User: The target is a nitroreductase from Rhodococcus: MSTMVSEQTKARIQHDLDARFGRFGVWLYRVTRGRIVRPWGRRVLVLTTRGRRTGMARSVLLQYFPDGTDRIVVAANSGRPTHPAWYHNLTATPEATVEVDGHTLTVRAVELTDAEAKHWWPRVVAIAPSYAKVPERTTRRIPLIRLVPVV
The starting minibinder is: MSEEDKENIEFLEELIEALRNGDDEKVLKILYMAFNGSGDIFLDDEEMAKMVKDFYDIADELEDILERPKREAEQ

Co-folded model of the target and the binder:
């Protein structure tokens, strides 16, 4: 009994810390104008979505994969068994904001079909080999989302 | 100053202290939680090591951000 209470309390504290550190990561990206990610050759953006239940803005850092003027993002959630919150937010409200390369853009989210995602996945892994581990951690389908600039 | 701004400043102070002390494990932990731990970016150990090195290179810039308390958040 006391062990279960202690474990539940630890999990809640860890969840709260993860949320606070996630906000810190976004803040660091913004104050450094994205310089902290350049040495990896990885392309990173801040995606801001409208919270499905709260209506409040939610910002996250995502790696993206360019396709012309569009940007592909992966709902990897570290291979966890559930989709990330931003994916659900985009399903409810596909219009969102992207901060990238010192610019702020309005985008519309379009989920790739299964066939399109299978075609794109080898490119994701070629650019970011660590992503090959994501499907090994879960049986969840991993959505790929195209962020289309709205002019 | 908002509560979120205070939290971010506290985390930055902790990060800067770790950088100045050469505490690689603490720098790695803070950066991992900020970027990888949320599950929003997937970085492997090699990529995290490169990030840690880059933060040592920009430690003075980070300290400048911390030392300008009167710099207004410009929109």
């Amino acid at each position: 009994m006391s062990t279960m209470v202690s474990e539940q309390t630890k999990a809640r504290i860890q969840h709260d810390l993860d949320a606070r550190f996630g906000r810190f990561g976004v803040w660091l990206y913004r104050v450094t104008r994205g310089r902290i990610v350049r040495p990896w050759g990885r392309r990173v953006l801040v995606l801001t979505t409208r919270g499905r239940r709260t209506g409040m803005a939610r910002s996250v850092l995502l790696q993206y994969f360019p396709d012309g003027t569009d940007r592909i993002v992966v709902a990897a959630n570290s291979g966890r068994p559930t989709h990330p919150a931003w994916y659900h937010n985009l399903t409810a409200t596909p219009e969102a904001t992207v901060e990238v390369d010192g610019h702020t853009l309005t985008v519309r989210a379009v989920e790739l079909t299964d066939a399109e995602a299978k075609h794109w996945w080898p490119r994701v892994v070629a650019i970011a080999p660590s992503y090959a581990k994501v499907p090994e951690r879960t049986t969840r389908r991993i959505p790929l989302i195209r962020l289309v600039p709205v002019v | 100053m908002s509560e979120e701004d205070k939290e971010n400043i506290e985390f930055l102070e902790e990060l800067i202290e770790a950088l100045r002390n050469g505490d690689d494990e603490k720098v790695l932990k803070i950066l991992y939680m900020a970027f990888n731990g949320s599950g929003d970016i997937f970085l492997d150990d090699e990529e995290m090591a490169k990030m840690v090195k880059d933060f040592y290179d920009i430690a003075d810039e980070l300290e400048d951000i911390l030392e300008r308390p009167k710099r207004e958040a410009e929109q």
Where do they meet?

Advisor: The binder's first two helices lie against the target helix carrying Arg20, Phe21, Arg23, Phe24 and Trp27. The binder loop from Gly39 to Asp44 reaches the target strand around Leu61 and the helix around Tyr131, while the binder's third helix runs past target Val31, Ile36 and Trp40. Every structure and change in binding here is computed, not measured.

User: In the first trial, is the I41L+E61Q variant worse at binding than the start?

Advisor: No, they are predicted to be comparable. Binder Leu41 keeps isoleucine's contacts with target Val44, Leu61 and Leu62 and adds Gln63, while binder Gln61 gives up the salt bridge to target Arg35. The baseline, meaning the best design so far, remains the start.

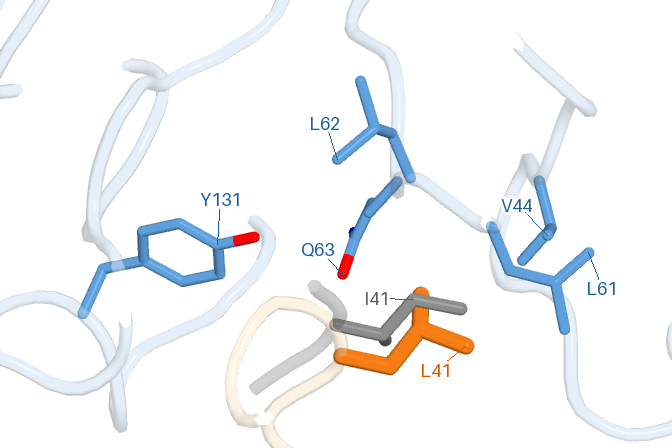
I41L beside target Val44, Leu61, Leu62 and Gln63, with the old side chain gray, the new one orange and target residues blue. These views use one predicted model apiece and draw its polar contacts as dashes; the text follows the consensus of the predictions, so the two can differ.

User: Is E4A likely to harm binding?

Advisor: No, it is predicted to be neutral. Glu4, in the binder's first helix, forms a salt bridge with target Arg23, whereas alanine makes no lasting contact. That bridge seems dispensable, and the baseline stays.

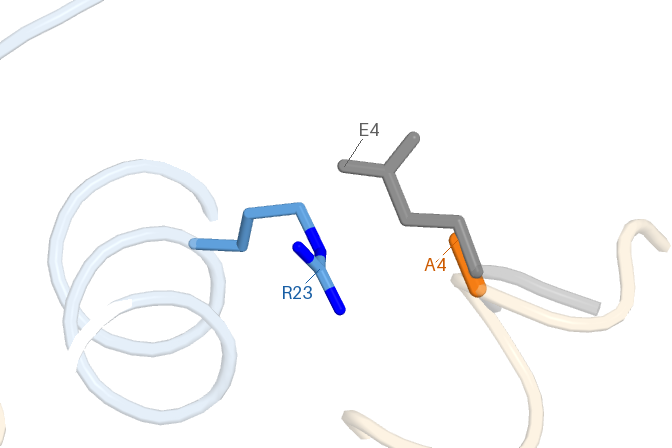
E4A beside target Arg23.

User: What is the expected effect of D44S?

Advisor: It is expected to have essentially no effect. Binder Asp44 rests against target Ser130, and serine lets that loop contact go at little apparent cost. The substitution is not kept.

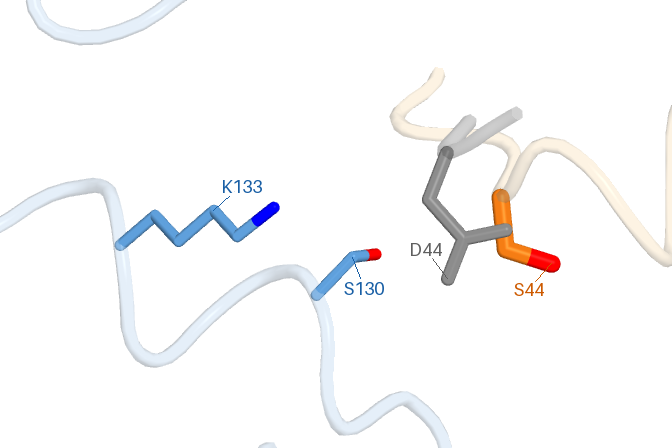
D44S beside target Ser130 and Lys133.

User: Does the S38A variant retain less affinity than the baseline?

Advisor: No, it is predicted to hold more. Ser38, ending the binder's second helix, has a backbone hydrogen bond to target Arg80. Alanine loses it and only grazes target Asp18, Phe21, Gly22 and Val60. Nearby, however, binder Asp40 gains backbone pairing with target Leu61 and Gln63 and contact with Trp86, so the benefit may come from how the loop settles. S38A joins the baseline.

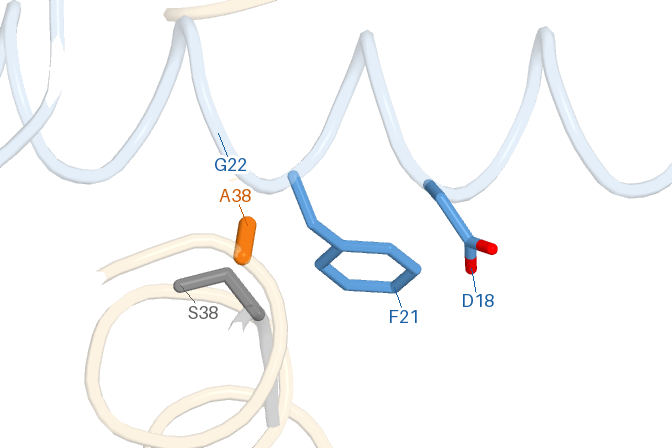
S38A beside target Asp18, Phe21 and Gly22.

User: Is the N8Y+F35W variant a weaker or stronger partner?

Advisor: Much weaker, by prediction, so it is dropped. Binder Tyr8 keeps asparagine's contacts with target Phe24 and Trp27 and hydrogen-bonds to Arg23, which loses its salt bridge to binder Glu7. In the second helix, binder Phe35 fits among target Gly25, Ile36, Trp40 and Leu61, but tryptophan retains only Trp40. It may be too bulky there, though either substitution could be responsible.

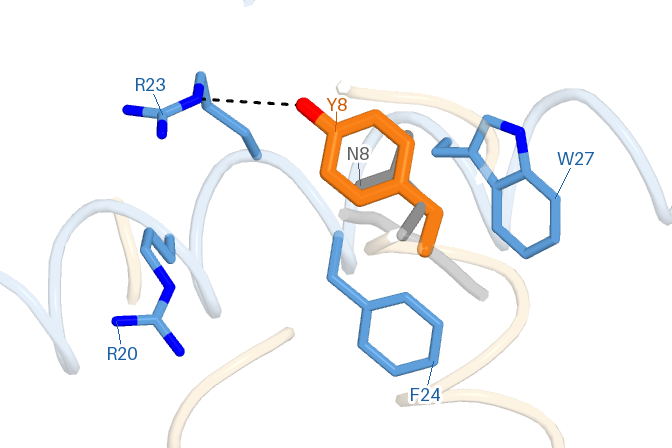
N8Y beside target Arg20, Arg23, Phe24 and Trp27.

User: Is D40G a gain-of-affinity substitution?

Advisor: No, computed affinity is about unchanged. Binder Asp40 pairs with the target strand and hydrogen-bonds to target Ala76, Asn77 and Trp86, while glycine merely brushes the strand. New packing by binder Ala34 on target Phe24, and by binder Phe55 on target Leu28 and Ile36, may compensate. The baseline keeps Asp40.

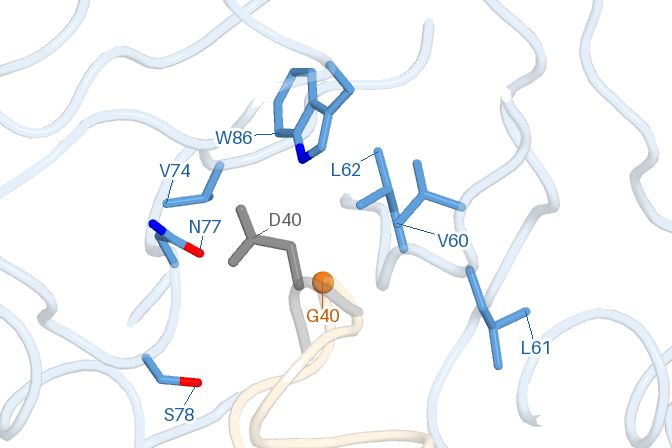
D40G beside target Leu61, Asn77, Ser78 and Trp86.

User: Is the I58V variant worse at binding than the baseline?

Advisor: No, they are modelled as comparable. In the binder's third helix, Ile58 only skims target Pro39, and valine only skims target Ile36. The position looks peripheral, and the baseline stands.

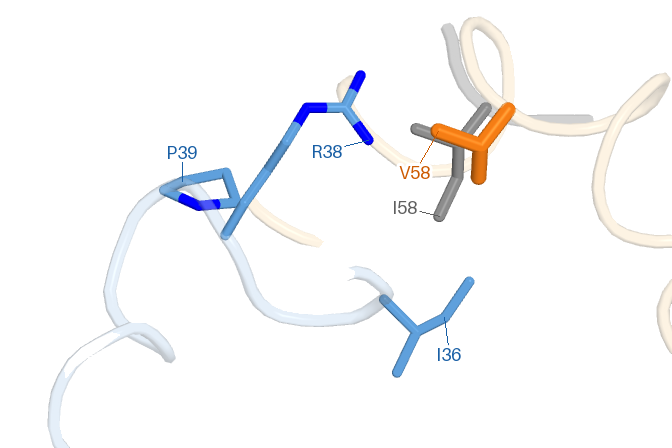
I58V beside target Ile36, Arg38 and Pro39.

User: Is D54H likely to be harmful?

Advisor: No, the prediction is neutral. Binder Asp54 lies against target Pro39. Histidine keeps that contact, packs against target Ile36 and hydrogen-bonds to its backbone. The added contacts bring no clear advantage, so it is not adopted.

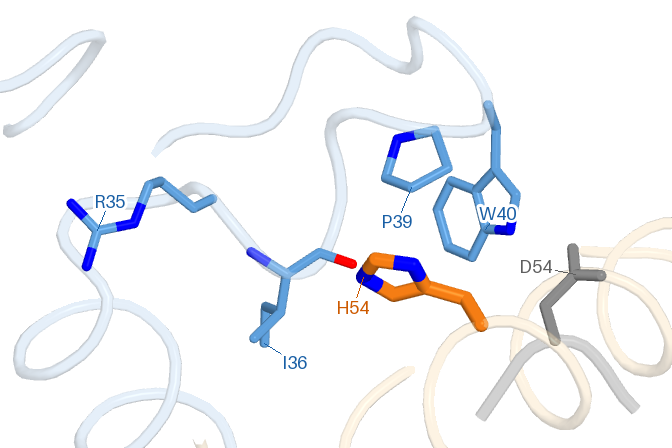
D54H beside target Ile36 and Pro39.

User: What effect on binding is expected from I65S?

Advisor: It is expected to diminish binding greatly. Ile65, in the binder's third helix, sits against target Val31, while serine makes no stable contact. A small polar side chain probably cannot cover this hydrophobic patch and anchor the helix. Binder Asp40 also loses its backbone bond to target Gln63. The baseline keeps Ile65.

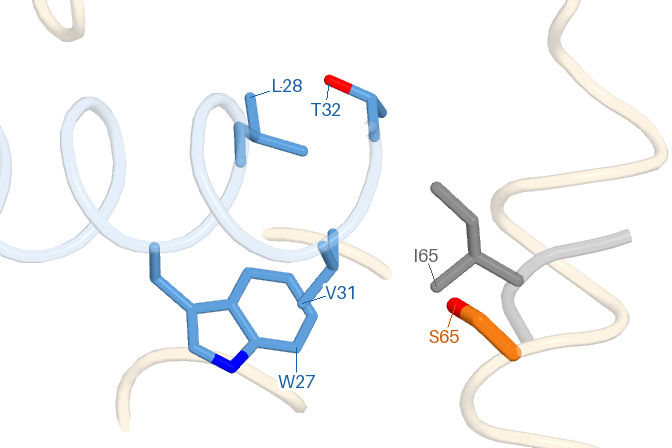
I65S beside target Trp27, Leu28, Val31 and Thr32.

User: Does the F11I+F42V variant retain less affinity than the baseline?

Advisor: No, it is predicted to retain about the same. Binder Ile11 meets target Arg20, Phe21 and Phe24 as phenylalanine does. In the loop, binder Val42 keeps target Ser130, Tyr131 and Val134 but no longer reaches Ser78, Lys133 or Arg137. Neither substitution is carried forward.

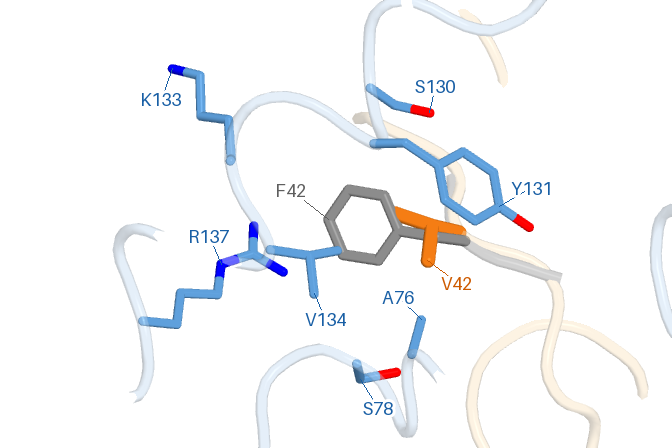
F42V beside target Ser78, Ser130, Tyr131 and Val134.

User: Is the L43F+P69A variant a weaker or stronger partner?

Advisor: Stronger, according to the prediction. Binder Leu43 touches target Trp40, and phenylalanine also reaches target Arg42, whose flat charged group suits an aromatic neighbour. Binder Ala69 meets target Trp27, where proline has no steady contact, and alanine is also more at home in a helix. Either could explain the gain, and both enter the baseline.

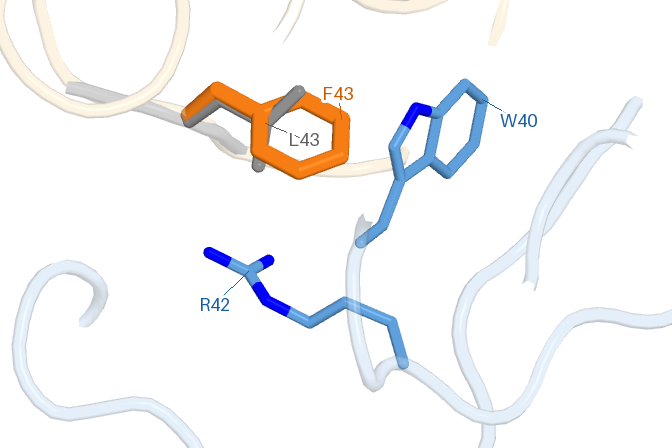
L43F beside target Trp40 and Arg42.

User: Does A34Q+E47Q bring a gain of affinity?

Advisor: No, it sharply reduces predicted affinity. Binder Ala34 lies lightly against target Phe21, Phe24 and Gly25, and the larger glutamine presses on Phe24 and Gly25, perhaps crowding the helices. Binder Gln47 trades glutamate's salt bridge to target Arg42 and hydrogen bond to Ser130 for contact with Trp40. The effects cannot be separated, and both substitutions are discarded.

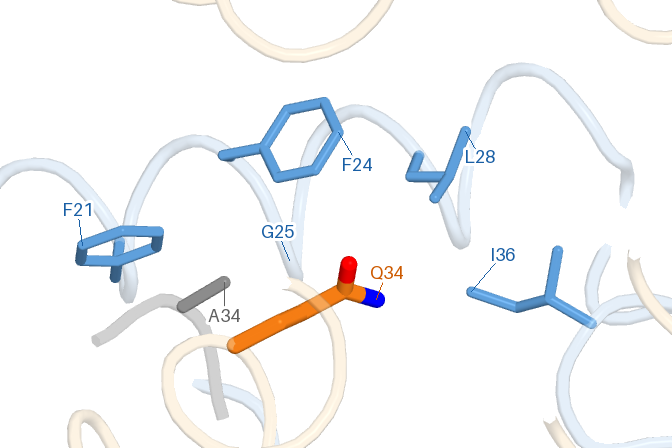
A34Q beside target Phe21, Phe24 and Gly25.

User: Is the variant with F42V alone worse at binding than the baseline?

Advisor: Yes, it is predicted to be worse. Valine again gives up the ring's contacts with target Ser78, Lys133 and Arg137, and binder Asp44 loses its salt bridge to Lys133. Since F42V is tolerated alongside F11I on the earlier baseline, the cost of a smaller side chain seems to depend on the rest of the binder. Phe42 stays in the baseline.

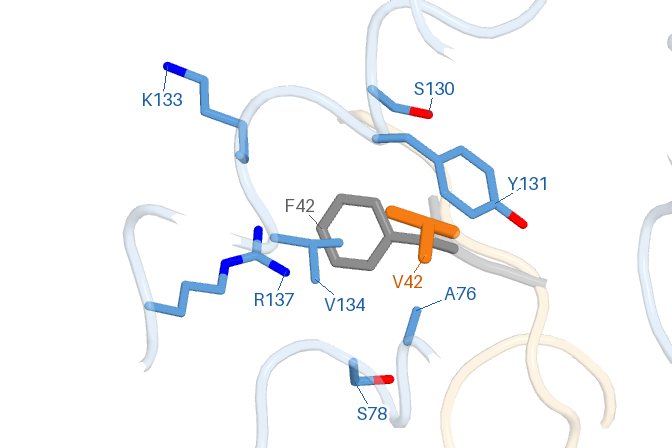
F42V beside target Ser78, Tyr131, Lys133 and Arg137.

User: Is F35Y likely to harm binding?

Advisor: No, it is predicted to be beneficial. In this baseline, binder Phe35 touches target Trp40 and Leu61. Tyrosine keeps both, adds target Gly25 and Ile36, and hydrogen-bonds to the Gly25 backbone. Its hydroxyl plausibly secures the ring without tryptophan's bulk. F35Y is carried forward.

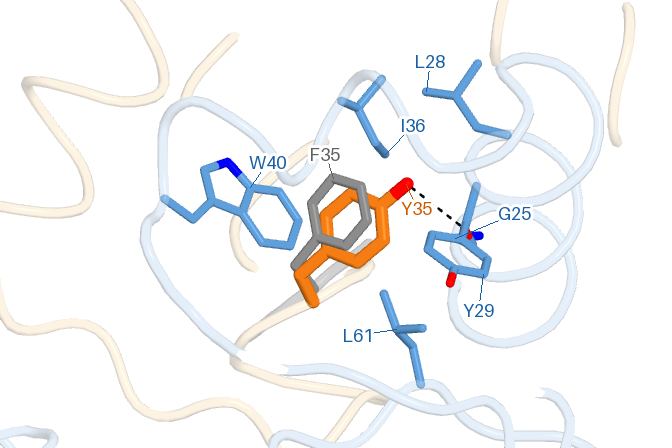
F35Y beside target Gly25, Ile36, Trp40 and Leu61.

User: What is the expected effect of D40H+F42M?

Advisor: It is expected to diminish binding. Binder His40 leaves aspartate's hydrogen bonds with target Gln63, Ala76, Asn77 and Trp86, lying instead by Gly22, Val26, Val60 and Leu61. Binder Met42 loses the ring's contacts with target Tyr131, Lys133 and Arg137. Either change could cause the decline, and neither is kept.

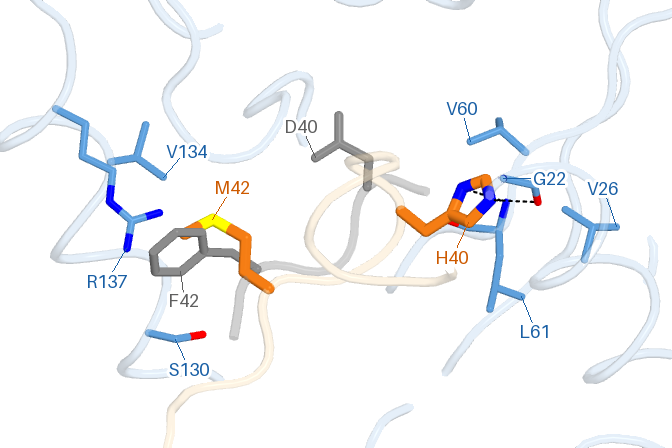
D40H+F42M beside target Gly22, Val60, Leu61, Ser130 and Val134.

User: Does the E47D+E61D variant retain less affinity than the baseline?

Advisor: Yes, it is computed to retain less. Binder Asp47 preserves glutamate's bonds to target Arg42 and Ser130, but binder Asp61 falls short of target Arg35. That bridge is lost without penalty in I41L+E61Q, so it is a doubtful explanation. Binder Tyr35 also loses its hydrogen bond to target Gly25, which may matter more. The baseline is unchanged.

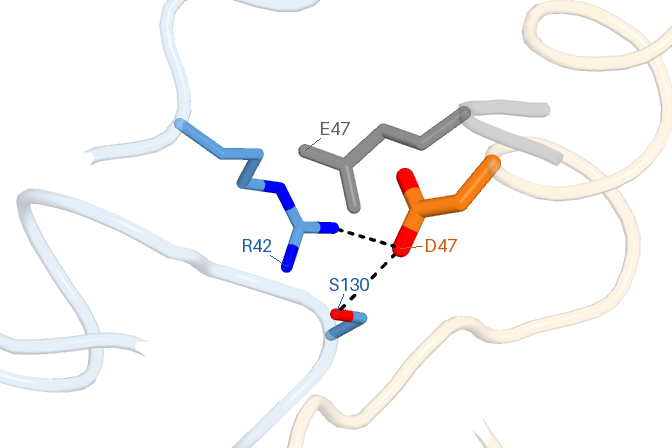
E47D beside target Arg42 and Ser130.

User: Is the E4K variant a weaker or stronger partner?

Advisor: Weaker, as modelled, so it is set aside. Binder Lys4 still touches target Arg23 but cannot form glutamate's salt bridge. Because alanine is tolerated here, repulsion between positive charges is a likelier cause than the missing bridge.

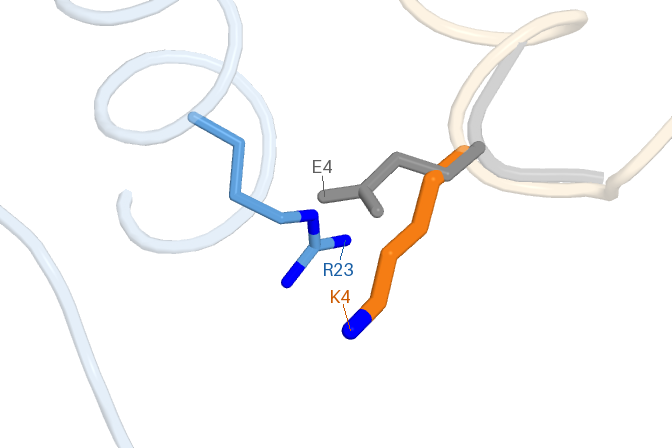
E4K beside target Arg23.

User: Which design comes out best overall?

Advisor: The one carrying S38A+L43F+P69A+F35Y, which is predicted to bind far better than the start and has a confidently modelled interface. Its sequence is: MSEEDKENIEFLEELIEALRNGDDEKVLKILYMAYNGAGDIFFDDEEMAKMVKDFYDIADELEDILERAKREAEQ

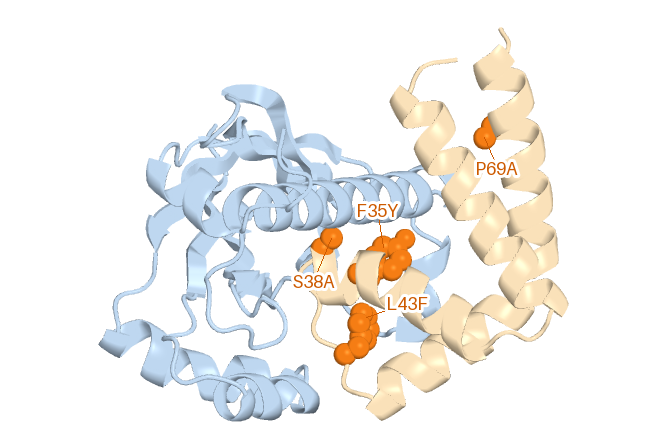
The final complex, with the target pale blue, the binder pale orange and the side chains that differ from the start as orange spheres.

User: What does this target want from a binder?

Advisor: In the binder's second helix, the predictions favor alanine at 38, beside target Asp18 and Phe21, and tyrosine at 35, packed among target Ile36, Trp40 and Leu61 and bonded to the Gly25 backbone. Each helps as a single substitution.

In the binder's loop, they favor an aliphatic residue at 41 against the target strand and phenylalanine at 42 against target Tyr131 and its neighbours, although valine passes in one setting. Binder Phe43, by target Trp40 and Arg42, and binder Ala69, by target Trp27, are supported only as a pair.

The binder's third helix appears to need a hydrophobic side chain such as isoleucine at 65 to cover target Val31. Glutamate at 47, facing target Arg42, and a small residue at 34 in the second helix are the safer choices, though neither is tested alone. The first helix meets target Phe21 and Phe24 with a hydrophobic residue at 11.

The predictions argue against serine at binder position 65 and a positive charge at 4, and, on evidence from paired substitutions only, against N8Y+F35W, A34Q+E47Q, D40H+F42M and E47D+E61D. Binder positions 44, 54 and 58 tolerate the substitutions tried, so a contact gained or lost does not by itself mean a change in predicted binding.